Side-chain substitutions in a minibinder against ZapA

A tyrosine on a β-strand, near helices rich in leucine and methionine, was the most distinctive residue of this site on the cell division protein ZapA from Oscillospiraceae. All structures and binding outcomes described here were computed, not measured.

Target sequence: MNRIKIILAGKEYTIQTEESVSYVKQLAESLDAKIEEFMQQNDALSMTSASMLVALGLMDDCIKAASDKDNLRKQVIDYLEEATRSRTEITELKKEIESLKQKNAMLEMKLMTFEQKEPDNGGTYGE

Starting binder, 63 residues: PTLLEQVAPFIDLDSPRDRRFKRRLRRALEAGNEERFALAALGHALSMQGIDLEIIAPGEEPN

Here is the predicted structure of the unmutated complex.
Amino acid sequence: MNRIKIILAGKEYTIQTEESVSYVKQLAESLDAKIEEFMQQNDALSMTSASMLVALGLMDDCIKAASDKDNLRKQVIDYLEEATRSRTEITELKKEIESLKQKNAMLEMKLMTFEQKEPDNGGTYGE
Amino acid sequence: PTLLEQVAPFIDLDSPRDRRFKRRLRRALEAGNEERFALAALGHALSMQGIDLEIIAPGEEPN
Repeated sequence: MNRIKIILAGKEYTIQTEESVSYVKQLAESLDAKIEEFMQQNDALSMTSASMLVALGLMDDCIKAASDKDNLRKQVIDYLEEATRSRTEITELKKEIESLKQKNAMLEMKLMTFEQKEPDNGGTYGE
Repeated sequence: PTLLEQVAPFIDLDSPRDRRFKRRLRRALEAGNEERFALAALGHALSMQGIDLEIIAPGEEPN
């Protein structure tokens, strides 16, 4: 458990966390910047009110990100199902291609044999 | 609108961490301490993003 002193809008606070000191100080700088941005835009806005606006924004971001995550999860599932169907189709087409290759080779062998066996037009039948 | 009304839709989560922050928010509201309420709200927002920390005002005892 780390106890880290930070500054928010010129006032000192203490953070208790298991996170690293470096990360917490970076986070505190980001929070401070957001709070001061609101106060600069409206100099009547207290640190407390600005902090609430920052908190609401962060909560809103979290809710939207969770919704986006669910949408992406559904999209990935759809893609995986389509990929599975495509893989099956490719496998069936490969089987058909091999079947046609075998048929073509057999027909080529038949044609080669047929060309070697010239039709017998000068028959001994006389007939 | 009150601070509680603004934050209420975001607090109603059923987890031990959220219940702890919910207690802090309620105590701050009952004491009329807007600073403690704002700090608890920030802590809760960060907890929703997976960052487990508490922001403690001067003179406040950790719980």

Each trial made substitutions in the parent, meaning the best design up to that point. ZapA residues are marked as the target's, and all others belong to the binder.

Trial 1. Glu35Tyr + Leu46Met + Ala57Met underperformed the starting design in silico. The substitutions replaced an acid with an aromatic ring and a branched side chain with a flexible one in helix 3, and enlarged a loop residue. Neither design could be placed reliably on ZapA, so no contacts explained the difference. The starting design remained the parent.

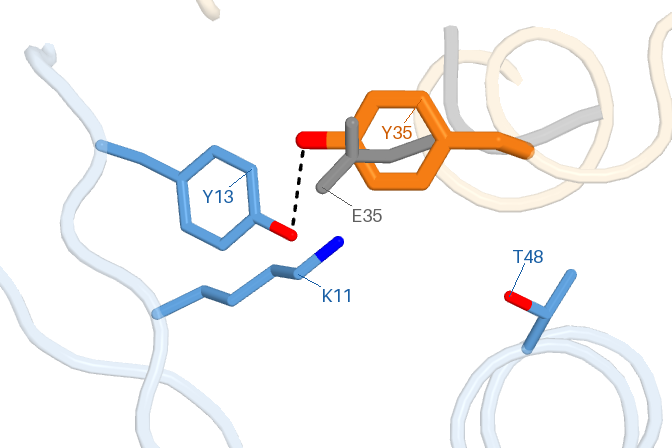
Glu35Tyr with target Lys11, Tyr13 and Thr48, showing the old side chain in gray, the new one in orange and target residues in blue. Only one of the repeated predictions is pictured each time, with dashes for its possible hydrogen bonds; some don't hold up in repeat predictions, and the text doesn't count them.

Trial 2. Leu3Met + Gln6Leu was predicted to bind better and became the parent. The binder now adopted a defined position, with Leu6 in helix 1 against target Leu56 and Met3 grazing target Met52. Replacing a polar amide with leucine plausibly suited this greasy surface, although the two substitutions were not tested separately.

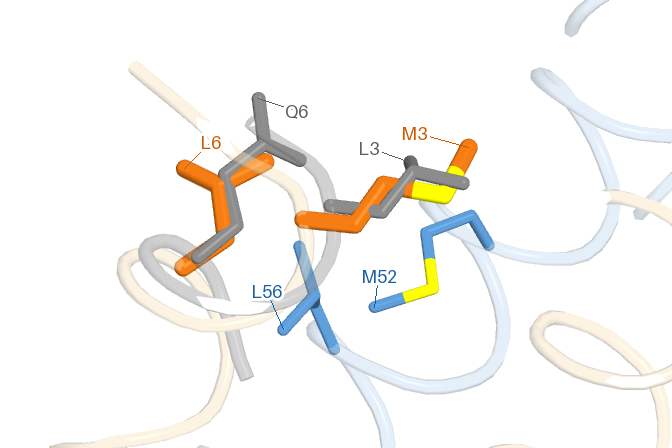
Leu3Met + Gln6Leu with target Met52 and Leu56.

Trial 3. Val7Ile + Leu42Tyr gave a far poorer predicted binder. In the parent, Val7 in helix 1 brushed target Met52, Leu56 and Met59, while Leu42 in helix 3 sat against target Val54 and Ala55. The variant had no dependable placement. A tyrosine may have been too large for that spot, though the extra methyl at position 7 could also have contributed.

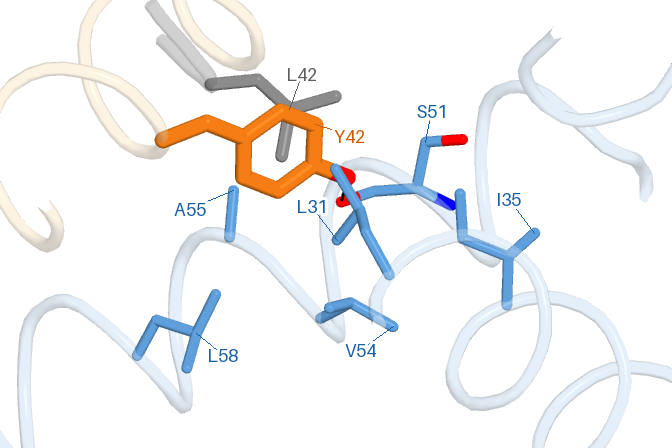
Leu42Tyr with target residues including Leu31, Val54 and Ala55.

Trial 4. Glu54Gln + Ala57Pro outperformed the parent in silico and was kept. Strand residue 54 retained its main-chain hydrogen bond to target Gln16, and loop residue 57 still leaned on target Tyr13. Packing was lost between Ile56 and target Thr14, and between Pro58 and target Lys11. The contacts did not explain the gain, but proline may have stiffened the exit from the strand.

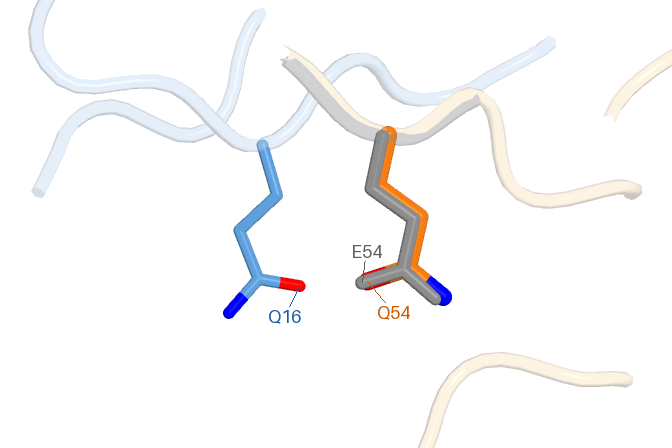
Glu54Gln with target Gln16.

Trial 5. With Leu6Thr + Phe10Trp, the design was predicted to bind much worse. The parent's Phe10, in the loop after helix 1, lay across target Leu56, Met59, Asp60 and Ile63, while Leu6 only skimmed target Leu56. No convincing complex remained. The larger indole may not have fitted, and threonine made the neighbouring helix face more polar.

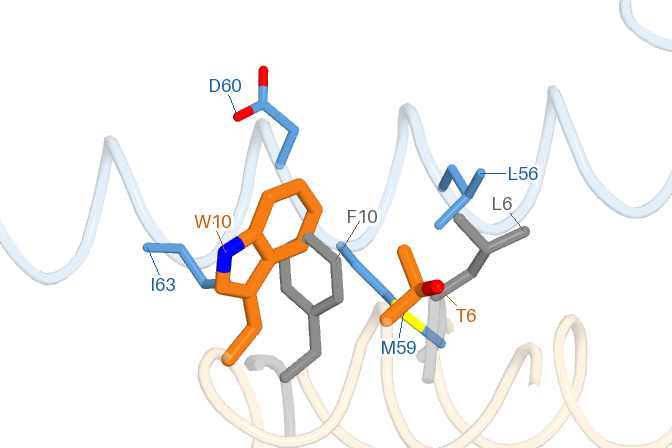
Leu6Thr + Phe10Trp with target Leu56, Met59, Asp60 and Ile63.

Trial 6. Glu5Asp + Glu61Gly made a better predicted binder and was carried forward. Position 5 in helix 1 had no lasting contact in either form. Glycine gave up the hydrogen bond and packing that loop residue Glu61 had made with target Thr14, and Ile56 stopped packing against target Gln16. Those contacts were apparently dispensable, but why the design improved was unclear.

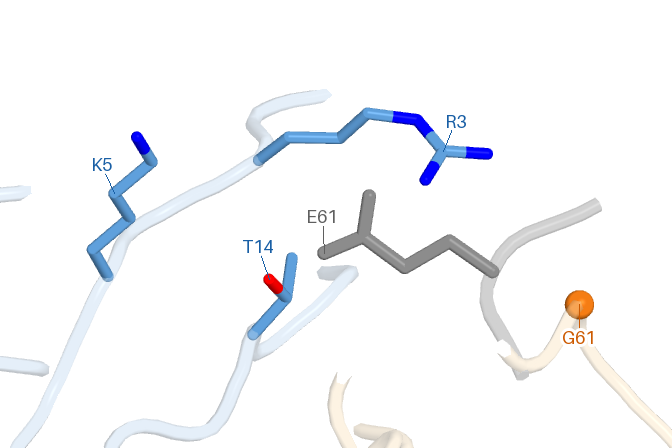
Glu61Gly with target Arg3, Lys5 and Thr14.

Trial 7. Glu35Asp + Ile56Leu underperformed badly in silico. Glu35 had formed a salt bridge with target Lys11 and had both hydrogen-bonded to and rested against target Tyr13, while Ile56 had paired its backbone with target Thr14. Conservative as the pair looked, the variant lost its defined position. Aspartate may have been too short to reach its partners, and leucine favors strands less than isoleucine does.

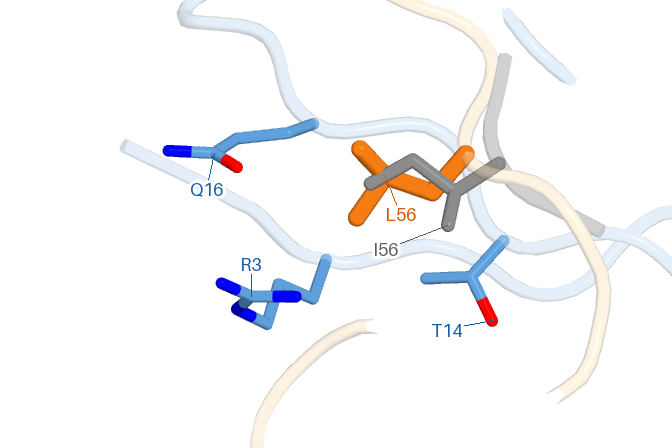
Ile56Leu with target Arg3, Thr14 and Gln16.

Trial 8. Val7Tyr + Glu34Tyr was predicted to bind far worse. Tyr7 kept valine's contact with target Met59 and added target Leu56, while position 34 in helix 3 still only grazed target Thr48. Ala38 also gained packing against target Met52, and Ile56 against target Thr14. The added contacts did not account for the decline, a reminder that touching more need not mean fitting better.

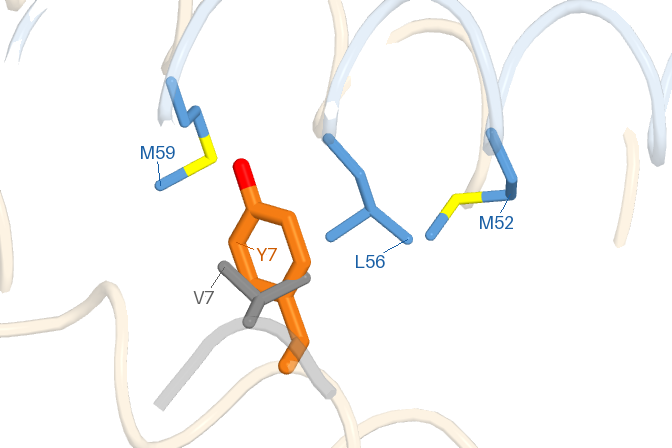
Val7Tyr with target Met52, Leu56 and Met59.

Trial 9. Met48Phe + Pro58Ile produced a much poorer predicted binder. Met48 in helix 3 had reached target Met59, Cys62 and Ile63, and phenylalanine missed the last of these. Loop residue 58 kept target Glu12 and added target Tyr13. Elsewhere, Leu42 and Ile56 gained packing, but Phe10 lost target Asp60. A rigid ring may have followed the target helix less well, or removing proline may have loosened the loop.

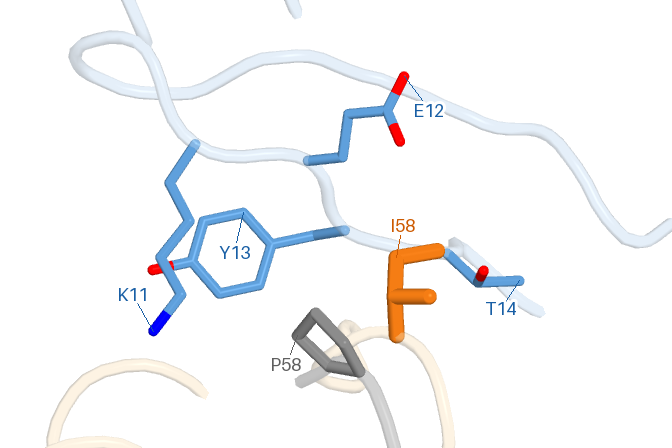
Pro58Ile with target Lys11, Glu12, Tyr13 and Thr14.

Trial 10. Leu13Pro + Leu25Met + Gln49Met outperformed the parent in silico and replaced it. Neither loop position 13 nor position 25 in helix 2 engaged ZapA consistently. Residue 49 in helix 3 stayed against target Cys62, and Ala38 lost its packing with target Thr48. Methionine was plausibly a better nonpolar partner for the cysteine, but the other substitutions could have helped through the binder's own fold.

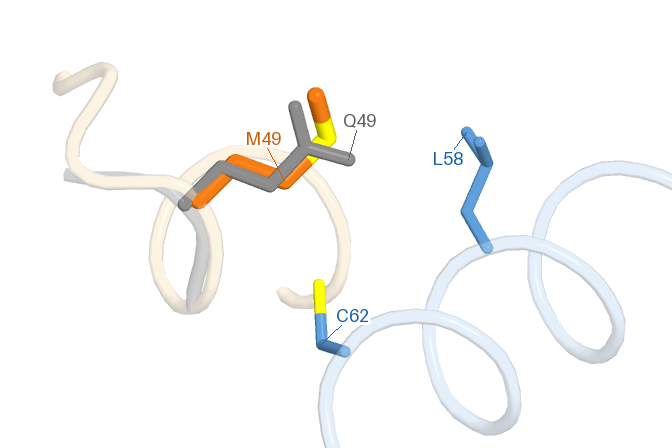
Gln49Met with target Leu58 and Cys62.

Trial 11. Ala40Ile + Leu46Phe was predicted to bind better and became the parent. Both lay in helix 3, where position 40 made no persistent target contact. Leu46 had touched target Leu27, whereas phenylalanine spanned target Leu27 and Leu31. Leu42 also gained target Leu31 and Leu6 settled against target Leu56, while Ala41 lost target Met52 and Ala45 lost target Ala55. The ring probably filled this hydrophobic patch more fully, though its effect was not isolated.

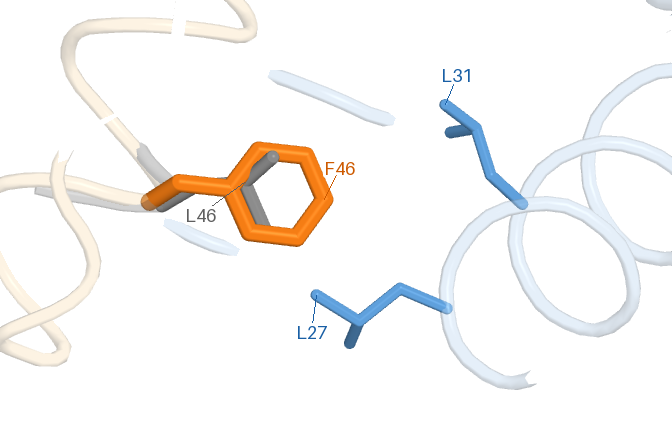
Leu46Phe with target Leu27 and Leu31.

Trial 12. Ala38Ile + Ile56Tyr underperformed in silico. In helix 3, Ala38 had met only target Met52, and isoleucine extended to target Thr48 and Ser51. Tyr56 preserved the backbone bond to target Thr14, and Pro62 picked up target Gln16. However, Met3 lost target Met52, suggesting that bulk at position 38 may have disturbed the packing around that methionine.

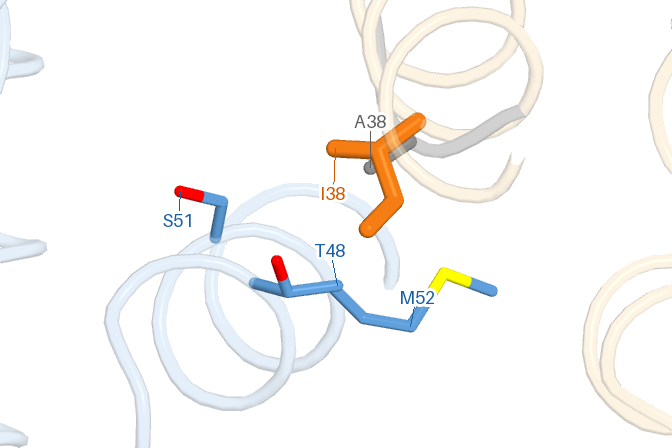
Ala38Ile with target Thr48, Ser51 and Met52.

Trial 13. Glu35Leu + Ile51Tyr was a far poorer predicted binder. Leucine forfeited the salt bridge to target Lys11 and the hydrogen bond to target Tyr13, leaving only glancing contacts. Loop residue Ile51 had nestled among target Glu19, Tyr23 and Leu27, whereas tyrosine engaged only target Tyr23, albeit with a hydrogen bond. Leu53 also lost target Ile15. Either substitution could have been costly.

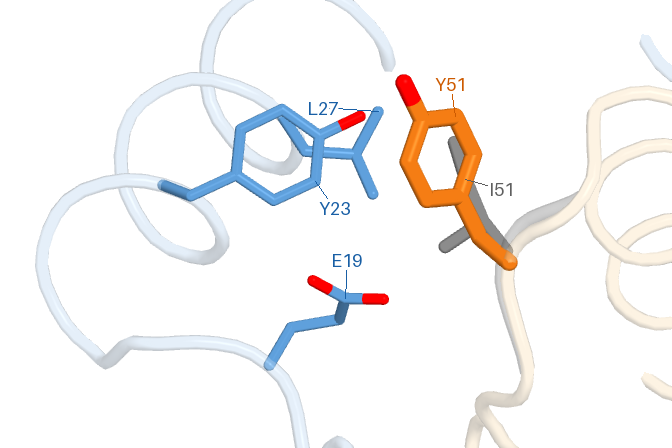
Ile51Tyr with target Glu19, Tyr23 and Leu27.

Trial 14. Ala38Asp + Ile56Thr underperformed by a wide margin in silico. The parent had set Ala38 against target Met52 and paired Ile56 with target Thr14, but the variant could not be positioned with confidence. Threonine generally suits strands, so I suspected the charge placed beside the target methionine, without being able to separate the two effects.

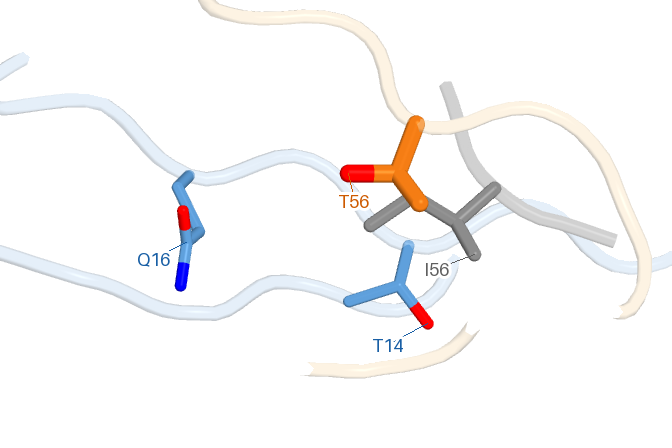
Ile56Thr with target Thr14 and Gln16.

Trial 15. The Glu35Gln + Gln54Leu + Pro57Phe variant was predicted to bind worse. Gln35 hydrogen-bonded to target Lys11 and Tyr13 and touched target Met47, but a neutral amide could not form the salt bridge. Leu54 kept the backbone bond to target Gln16, while Phe57 only brushed target Tyr13. Despite some new contacts elsewhere, Ile51 lost target Tyr23 and Pro58 lost target Glu12. The missing charge and a looser loop were both plausible causes.

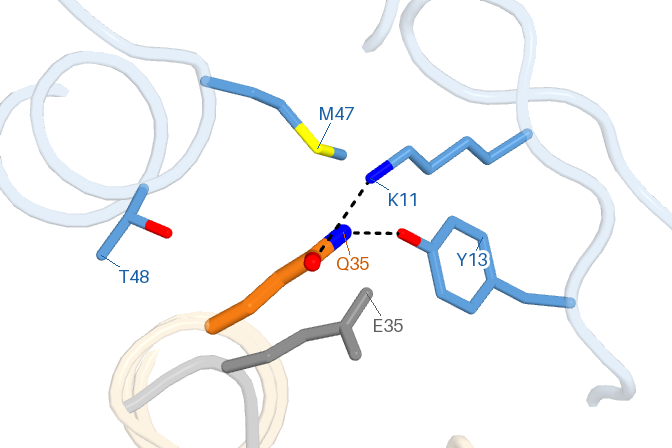
Glu35Gln with target Lys11, Tyr13, Met47 and Thr48.

Trial 16. Phe10His + Ile56Glu yielded a poorer predicted binder. Histidine retained target Met59, Asp60 and Ile63 but no longer reached target Leu56. Glu56 kept the backbone pairing with target Thr14 and added a hydrogen bond to target Gln16. The smaller, more polar ring probably covered the helix less well, and glutamate may have weakened the strand despite its new bond.

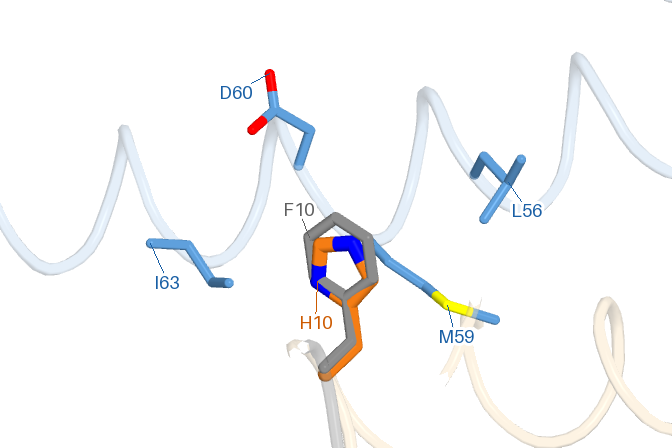
Phe10His with target Leu56, Met59, Asp60 and Ile63.

Trial 17. Leu39Gly + Ala45Asp was predicted to bind much worse. Along helix 3, Leu39 had rested on target Tyr13, and Ala45 had tucked against target Leu58 and Met59. The variant found no reliable binding position. Glycine removed a nonpolar side chain and may have destabilized the helix, while aspartate would have had to bury a charge against hydrophobic residues.

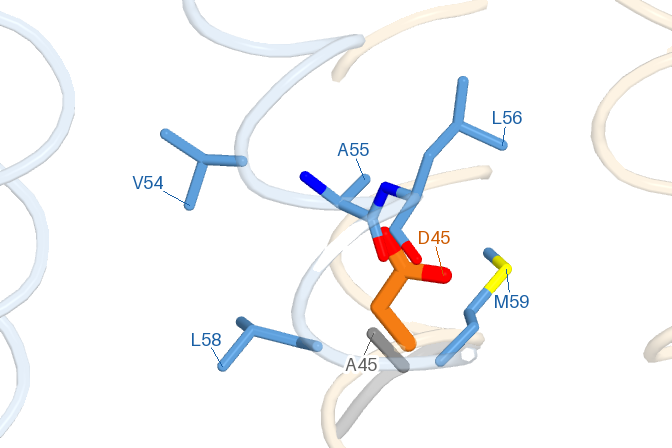
Ala45Asp, with the variant superimposed on the parent's pose, beside target Val54, Ala55, Leu56, Leu58 and Met59.

Trial 18. His44Asn + Phe46Gln greatly underperformed the parent in silico. In helix 3, His44 had lain against target Met59, and Phe46 against target Leu27 and Leu31. With both rings replaced by amides, the binder's placement became uncertain, probably because polar groups were poor partners for these nonpolar side chains.

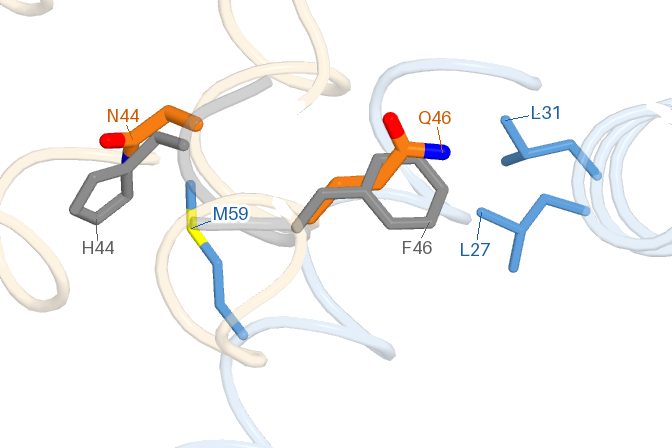
His44Asn + Phe46Gln with target Leu27, Leu31 and Met59.

The best design overall came from trial 11 and was predicted to bind far better than the start. It carried Leu3Met + Glu5Asp + Gln6Leu + Leu13Pro + Leu25Met + Ala40Ile + Leu46Phe + Gln49Met + Glu54Gln + Ala57Pro + Glu61Gly.

Final sequence: PTMLDLVAPFIDPDSPRDRRFKRRMRRALEAGNEERFALIALGHAFSMMGIDLQIIPPGEGPN

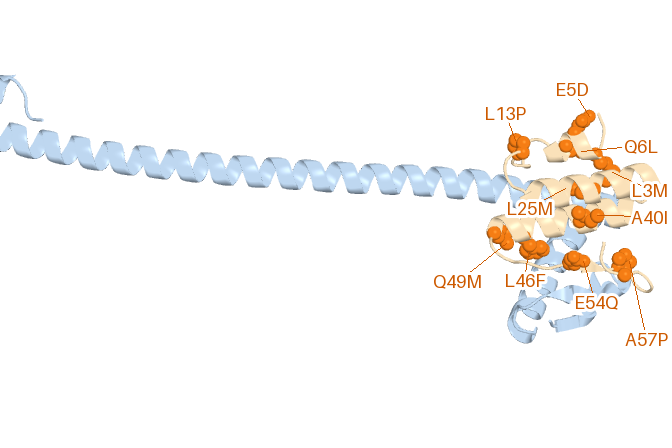
The final complex, with the target in pale blue, the binder in pale orange and side chains that differ from the start as orange spheres.

Against the ZapA helices, the predictions favored a closely fitted nonpolar face. Phe46 and Leu42 covered the region around target Leu31, with Ile51 beside target Tyr23 and Leu27. Flexible methionines at 48 and 49 met target Cys62, and small alanines at 38 and 45 faced target Met52, Leu58 and Met59. Met3, Leu6, Val7, Phe10 and His44 completed the cover from target Met52 to Ile63.

At the target strand, the predictions favored glutamate at 35, with the length and charge to engage target Lys11 and Tyr13, and nonpolar Leu39, Ile55 and Pro57 around that tyrosine. Positions 54 and 56 paired through their backbones with target Gln16 and Thr14, and no variant replacing Ile56 improved on its parent.

Because substitutions always came in groups, these preferences remained inferences. The predictions argued against acids at 38 or 45, polar replacements at 10 or 46, glycine at 39, loss of Glu35, and bulkier side chains at 7, 10, 38, 42, 48 or 51.